# A nanobody against a bacterial glyoxalase

Target glyoxalase: MEDPKDKAEKSTSPIDTTPKVTGIGGIFFFSDNPQETKEWYAKNLGLETNEWGSTFESRDVNKPDEINYLQWSLFKKGSEYFSPSKKDFMINYRVQNIEGLVDKLKQNGVTILDSITSYDYGKFVHIMDAEGNKIELWEPC

Starting nanobody: QVQLVESGGALVQPGGSLRLSCAASGFINAFAPLRWYRQAPGKEREWVAGMMVKFGETSYEDSVKGRFTISRDDARNTVYLQMNSLKPEDTAVYYCNVYLSGGYWGQGTQVTVSS

Computed backbone of the complex, before any changes:
Amino acid sequence: MEDPKDKAEKSTSPIDTTPKVTGIGGIFFFSDNPQETKEWYAKNLGLETNEWGSTFESRDVNKPDEINYLQWSLFKKGSEYFSPSKKDFMINYRVQNIEGLVDKLKQNGVTILDSITSYDYGKFVHIMDAEGNKIELWEPC
Amino acid sequence: QVQLVESGGALVQPGGSLRLSCAASGFINAFAPLRWYRQAPGKEREWVAGMMVKFGETSYEDSVKGRFTISRDDARNTVYLQMNSLKPEDTAVYYCNVYLSGGYWGQGTQVTVSS
């Protein structure tokens, strides 16, 4: 058993700035008929849907006062939203310290598709993984 | 909590134009749809237009397509509904709405189209 200080020392410091993924913020995929597919999910799985999909809300175990959002959305097949990927899906990863992460990704030779774009609802950037999946990185405000 | 305040409703003549505003405070969600609804006297509230800001997508009820435009001003955290070629059947109380967290509504703003 470690001494009392080790046991009482929590993993939380005031601010953790390590550049990394902290969760999944979005699951996007192609559908031949987005409206019909949304209706299938609503009817058969009880999913609450709107014009663009569904938004899941959860709370972080370590930050229970914060609400995390996961966007589930269908795109009509043929949409350019996932370009240049040829895959039928795109995952949005919630991250912390997106600038530090992009610096690390550049050092590792990862393809960065655009510049970090800042909005009042967060920062976004897109990359390609080794298998041609387009990835959206998102740091919420 | 999210608070929504609509403004800009007025009395206008048929064929006129009007811009409604919805000021949002409390939080901003990249993926929450922003919507306009309206309710005419004696009728149920009906959807008019919606915007998914992150995807840059808008959608409109058929009777307003080409006449109404939903937009957003990032600097002011404000959603607009530009209404052109107004008709008497557009007379209603207009509400903005954010879907998440049980759906937040503003108090509404009255639009009256009459000669």
């Amino acid at each position: 058993m470690e001494d009392p200080k080790d046991k009482a020392e929590k993993s939380t410091s005031p601010i953790d700035t390590t550049p990394k993924v902290t969760g999944i913020g979005g699951i996007f995929f192609f559908s031949d008929n987005p409206q019909e597919t949304k209706e299938w999910y609503a009817k058969n799985l009880g999913l609450e849907t709107n014009e663009w999909g569904s938004t899941f809300e959860s709370r972080d175990v370590n930050k229970p006062d914060e609400i995390n959002y996961l966007q589930w959305s269908l795109f009509k097949k043929g949409s350019e939203y996932f370009s240049p990927s040829k895959k039928d899906f795109m995952i949005n990863y919630r991250v912390q310290n997106i600038e530090g992460l992009v610096d690390k990704l550049k050092q590792n030779g990862v393809t960065i598709l655009d510049s970090i774009t800042s909005y009042d609802y967060g920062k976004f950037v897109h990359i390609m993984d080794a298998e041609g999946n387009k990835i959206e990185l998102w740091e919420p405000c | 909590q999210v608070q929504l305040v609509e403004s800009g409703g007025a009395l206008v003549q048929p064929g006129g134009s009007l811009r409604l505003s919805c000021a949002a405070s409390g939080f901003i969600n990249a993926f929450a749809p922003l919507r306009w609804y309206r309710q005419a006297p004696g009728k149920e509230r009906e959807w008019v237009a919606g915007m998914m800001v992150k995807f840059g997508e808008t959608s409109y009820e058929d009777s307003v397509k080409g006449r109404f435009t939903i937009s957003r001003d990032d600097a002011r955290n404000t959603v607009y509904l530009q209404m052109n070629s107004l008709k008497p059947e557009d007379t209603a109380v207009y509400y903005c709405n954010v879907y998440l967290s049980g759906g937040y509504w503003g108090q509404g703003t009255q639009v009256t189209v009459s000669s």

The site combines aromatic target residues (Phe28, Trp52, Tyr69, Phe75, Tyr81, Tyr121, Trp138) with acidic ones (Glu48, Glu51, Glu57, Asp120, Glu136). The nanobody, or binder, meets it mainly through its three CDR loops. Numbering is sequential along each chain and follows no antibody scheme.

All structures and outcomes here are computed, and none comes from an assay. Each round mutates the template, the best design so far, and is compared with it.

## Around target Glu51 and Trp52

Round 1 makes Pro33→Gln in CDR1, where the proline rests against target Trp52. Our calculations indicate that this favors complex formation. Gln33 keeps that contact and adds a hydrogen bond to target Asn50, which may outweigh hydrogen bonds lost by binder Trp47 and Ser101. This design becomes the template.

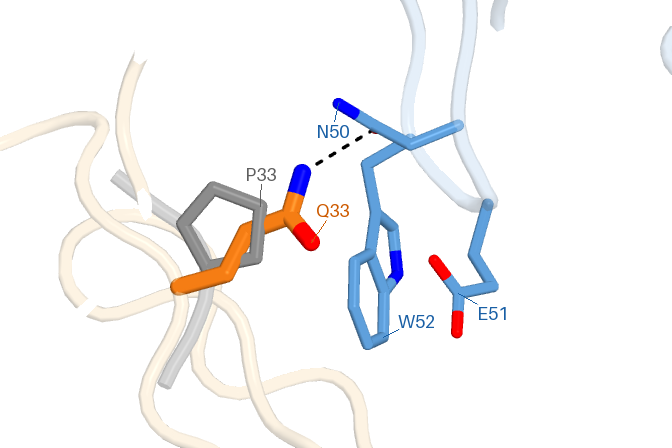
Pro33→Gln beside target Asn50, Glu51 and Trp52, with the old side chain gray, the new one orange and target residues blue. In every panel, a dashed line is a polar contact in that particular model; some don't hold up in repeat predictions, and the text doesn't count them.

Round 2 tries Ser59→Val in CDR2, replacing another neighbor of target Trp52. Predicted binding remains comparable, and the template stands. Valine also reaches target Glu51, but a nonpolar group probably has little to offer that acid.

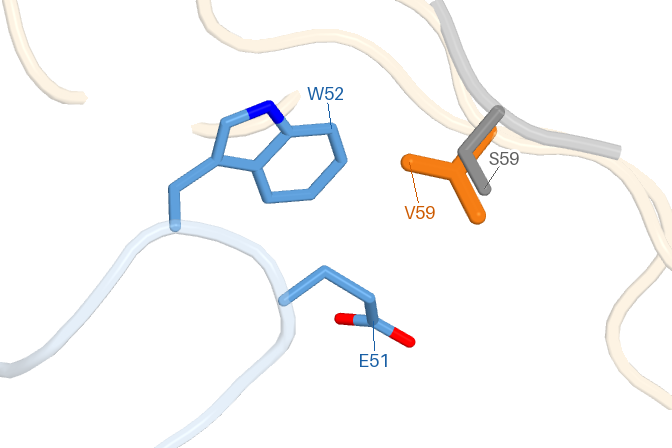
Ser59→Val with target Glu51 and Trp52.

Round 3 pairs Asn29→His in CDR1 with Ser59→Arg. The asparagine lies against target Trp138 and the serine against Trp52. With both mutations, the complex is expected to be more stable, and both are carried forward. His29 spans target Tyr69 and Trp138, while Arg59 lies along Glu51 and Trp52 and hydrogen bonds to the Glu51 backbone. Either gain could be responsible, despite the like charge of nearby target Lys38.

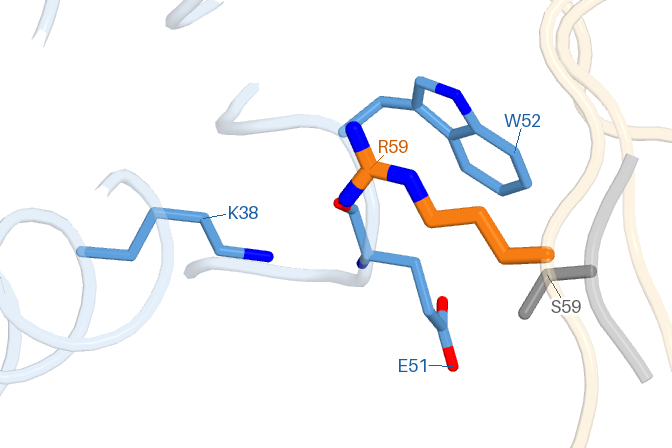
Ser59→Arg with target Lys38, Glu51 and Trp52.

Round 4 combines Phe27→Val, Ala30→Gly and Arg59→Lys. In CDR1, Phe27 contacts target Tyr121 and Cys141, and Ala30 contacts Tyr121 and Trp138. Arg59 sits on target Glu51 and Trp52. The set yields a looser binder in the model and is dropped. Val27 and Gly30 hardly reach the target, and Lys59 keeps the backbone hydrogen bond but no longer packs against Glu51. Lost surface contact is the likely cost.

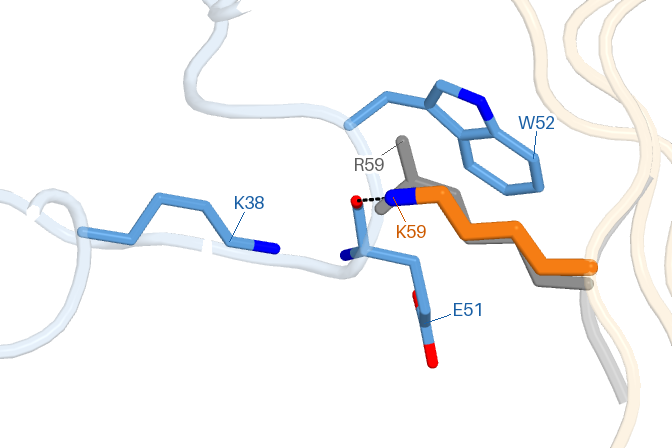
Arg59→Lys with target Lys38, Glu51 and Trp52.

## CDR3 at target Glu57 and Tyr69

Round 5 makes Gly50→Ala in CDR2, with Leu100→Asn and Ser101→Gly in CDR3. Gly50 grazes target Trp52, Leu100 leans on Tyr69, and Ser101 hydrogen bonds to target Glu57. The calculations indicate that the combination disfavors complex formation, so the template stays. Ala50 meets Trp52 more fully, but Asn100 scarcely touches Tyr69 and Gly101 has no lasting contact. The loss of CDR3's hold plausibly dominates.

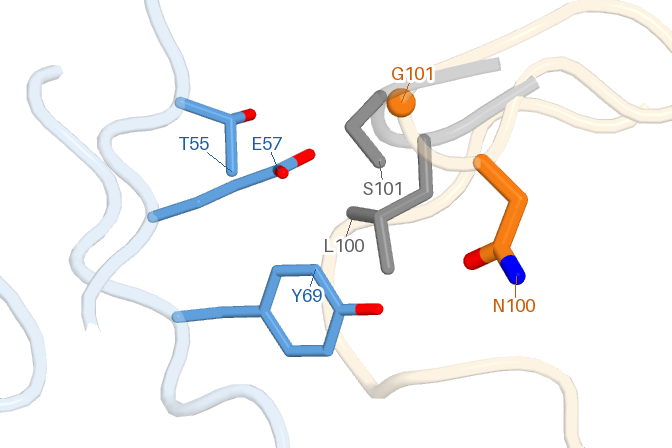
Leu100→Asn and Ser101→Gly with target Thr55, Glu57 and Tyr69.

Round 6 tests Ser101→Arg alone, again replacing the hydrogen-bond partner of target Glu57. Modelled binding is about the same, and the mutation is not kept. Arginine lies against target Glu57 and Tyr69 without forming a salt bridge here, so the added packing may merely offset the lost bond.

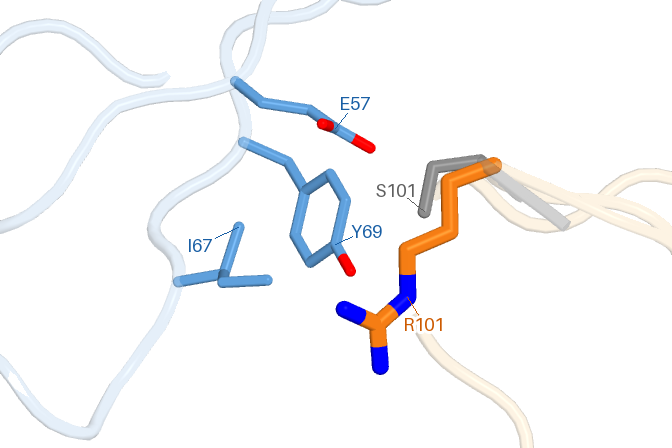
Ser101→Arg with target Glu57, Ile67 and Tyr69.

## CDR2 at target Tyr81 and Glu136

Round 7 introduces Phe27→Pro, Ile28→Val and Phe55→Tyr. Phe27 touches target Tyr121 and Cys141, and Ile28 brushes Tyr121. Phe55 fills a pocket formed by target Phe28, Gln71, Ser73, Phe75 and Tyr81. The complex is predicted to be far less stable, and the set is discarded. No reliable pose emerges, so contacts cannot explain the result. Proline might distort CDR1, or the tyrosine hydroxyl might fit the pocket poorly.

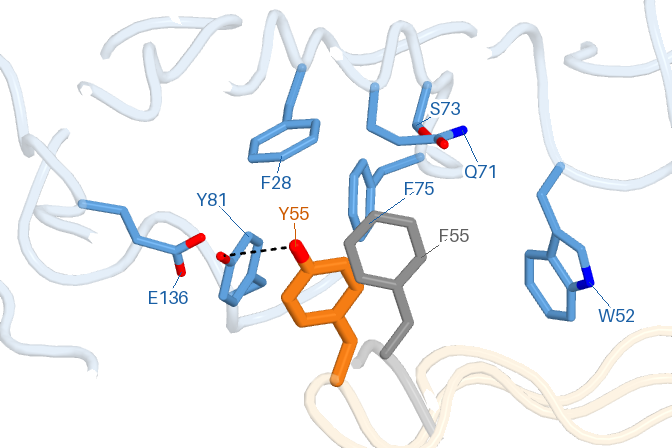
Phe55→Tyr with target Phe28, Gln71, Ser73, Phe75 and Tyr81.

Round 8 applies His29→Ile and Phe55→Leu, replacing the ring against target Tyr69 and Trp138 and the ring in the pocket. The pair yields a looser predicted binder and is set aside. Ile29 retains only Tyr69, and Leu55 only target Phe75 and Tyr81. Binder Lys54 also loses its hydrogen bond to Tyr81. Branched aliphatic side chains seem to cover these surfaces less well than flat rings.

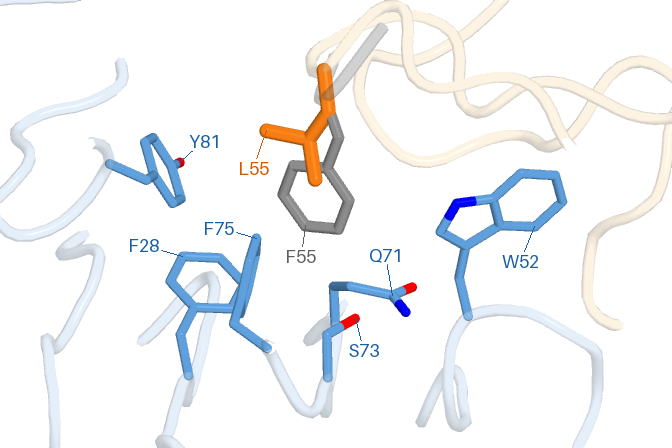
Phe55→Leu with target Phe28, Gln71, Ser73, Phe75 and Tyr81.

Round 9 makes Lys54→Gln. The lysine forms a salt bridge with target Glu136, hydrogen bonds to Tyr81 and lies against Phe124. Our calculations indicate that the mutation disfavors the complex, so lysine stays. Glutamine keeps the Phe124 contact and hydrogen bonds to target Tyr121 instead, but being neutral it cannot replace the salt bridge. Charge therefore appears to matter here.

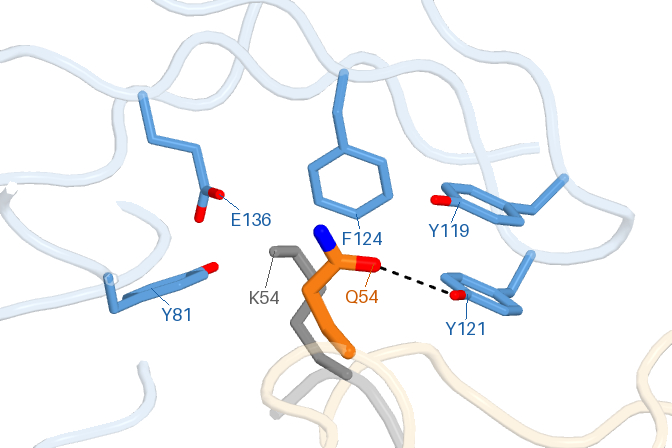
Lys54→Gln with target Tyr81, Tyr121, Phe124 and Glu136.

## CDR1 and its neighbors across the site

Round 10 makes Gln33→Ile, replacing a residue that hydrogen bonds to target Asn50 and touches Trp52. Computed binding improves, and Ile33 enters the template. It packs against target Asn50, Glu51 and Trp52, while binder Arg35 and Glu57 gain packing against Glu51 and Trp52, respectively. A close fit seems to be worth more here than the hydrogen bond.

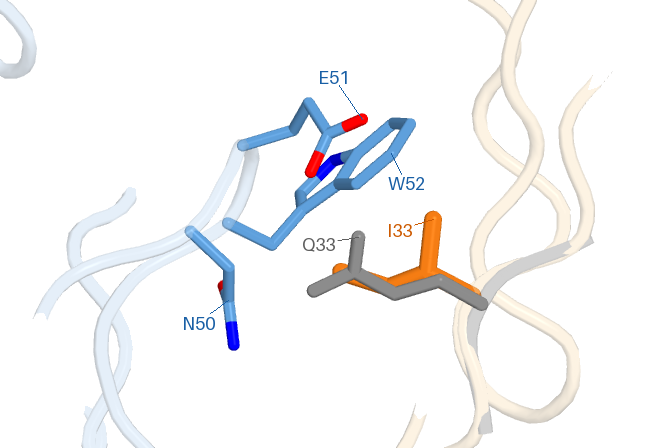
Gln33→Ile with target Asn50, Glu51 and Trp52.

Round 11 combines Ile28→Asn, Phe31→Leu and Phe55→Thr. Ile28 only skims target Tyr121, Phe31 sits against target Phe28, Gln71 and Trp138, and Phe55 occupies its pocket. The complex is expected to be much less stable, and the template is unchanged. The model finds no dependable pose to interpret, though removing both well-packed rings is a plausible cause.

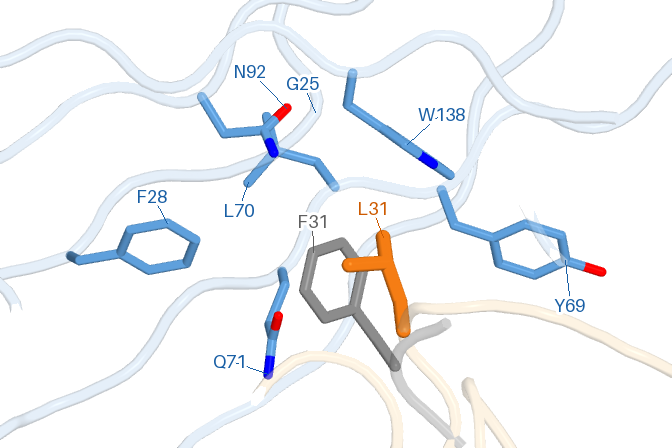
Phe31→Leu with target Phe28, Tyr69, Gln71 and Trp138.

Round 12 makes Arg35→Gln and Lys54→Thr, at residues that form salt bridges with target Glu51 and Glu136, respectively. Together they yield a far looser binder in the model and are not kept. Gln35 has no steady partner, and Thr54 only packs against target Tyr121 and Phe124. Losing both charge pairs probably explains the size of the drop.

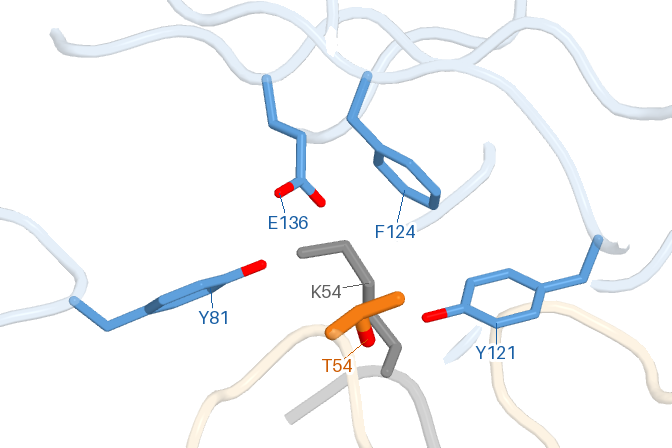
Lys54→Thr with target Tyr81, Tyr121, Phe124 and Glu136.

Round 13 tries Thr58→Val in CDR2 and Tyr99→Leu in CDR3, where the old residues lightly touch target Trp52 and Asn50, respectively. The calculations indicate that the pair disfavors complex formation, and it is dropped. Val58 stays peripheral and Leu99 packs against Asn50, which does not explain a decline. The effect may be indirect, since binder His29, Leu100 and Ser101 lose packing against target Trp138, Tyr69 and Glu57.

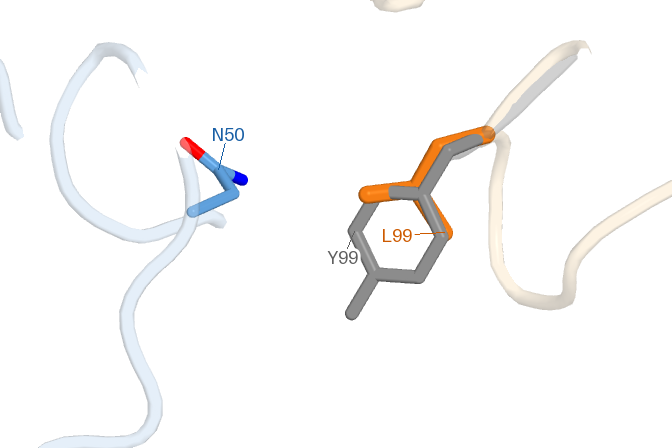
Tyr99→Leu with target Asn50.

Round 14 brings together Phe31→Trp, Gly50→Ser and Ser101→Arg. Phe31 contacts target Phe28, Gln71 and Trp138, Gly50 grazes Trp52, and Ser101 hydrogen bonds to target Glu57. Predicted binding improves, and all three join the template.

Trp31 keeps the old contacts, extends to target Tyr69 and Asn92, and hydrogen bonds to the Gly25 backbone. Ser50 hydrogen bonds to target Glu51. Arg101 now forms salt bridges with target Glu48 and Glu57 and a hydrogen bond to the Thr55 backbone. Since arginine alone was neutral in round 6, any benefit from it may depend on its surroundings, and no single mutation can be credited.

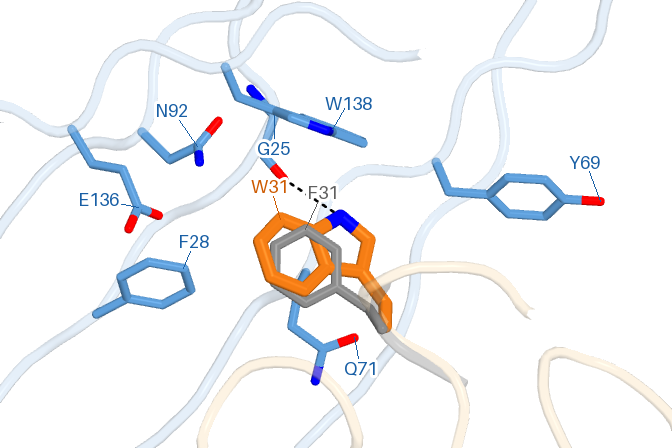
Phe31→Trp with target Gly25, Phe28, Tyr69, Gln71, Asn92 and Trp138.

Round 15 makes Arg35→Asn, Phe55→Trp and Glu57→Lys. Arg35 pairs with target Glu51, Phe55 fills the pocket, and binder Glu57 hydrogen bonds to target Trp52. With these mutations the complex is expected to be far less stable, so the template stands. Trp55 keeps the pocket contacts and adds a hydrogen bond to target Tyr81. However, Asn35 loses the salt bridge and Lys57 the hydrogen bond, making those losses the likelier causes.

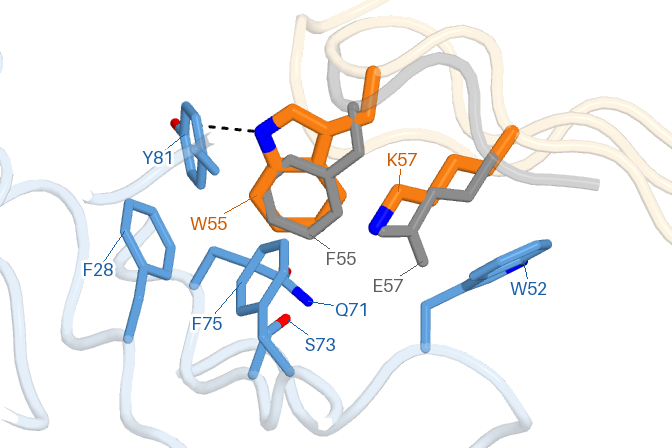
Phe55→Trp and Glu57→Lys with target Phe28, Trp52, Ser73, Phe75 and Tyr81.

## What the target wants from a binder

The best design comes from round 14 and carries Asn29→His, Phe31→Trp, Pro33→Ile, Gly50→Ser, Ser59→Arg and Ser101→Arg. It is predicted to bind far better than the starting nanobody, with a confidently modelled interface.

Final nanobody: QVQLVESGGALVQPGGSLRLSCAASGFIHAWAILRWYRQAPGKEREWVASMMVKFGETRYEDSVKGRFTISRDDARNTVYLQMNSLKPEDTAVYYCNVYLRGGYWGQGTQVTVSS

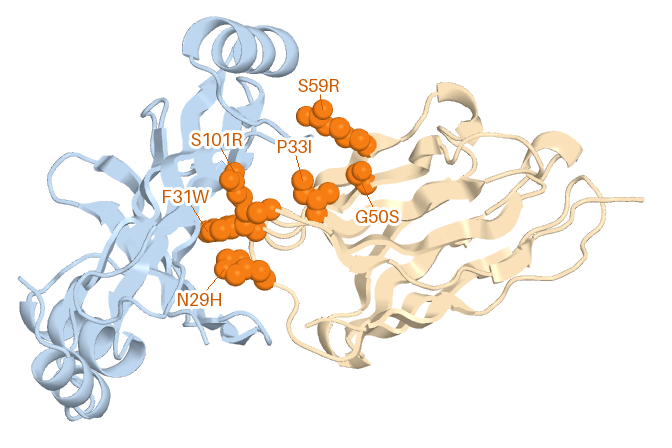
The final complex, with the target pale blue, the binder pale orange and side chains that differ from the start as orange spheres.

The predictions favor rings against the target's aromatic surfaces: binder Trp31 among target Phe28, Tyr69 and Trp138, and binder Phe55 in the pocket by target Phe75 and Tyr81, supported by binder Phe27 and His29. They also favor positive charges facing the target's acids, with binder Lys54 at Glu136, Arg35 at Glu51 and, in the final context, Arg101 at Glu48 and Glu57. Around target Glu51 and Trp52, they prefer a snug isoleucine at binder position 33, with binder Ser50, Glu57 and Arg59 supplying hydrogen bonds.

The predictions argue against shrinking the rings, neutralizing binder positions 35 and 54, or trimming CDR3's contacts with target Tyr69 and Glu57. Only the preferences at binder positions 33 and 54 rest on single mutations, and the rest are inferred from combinations.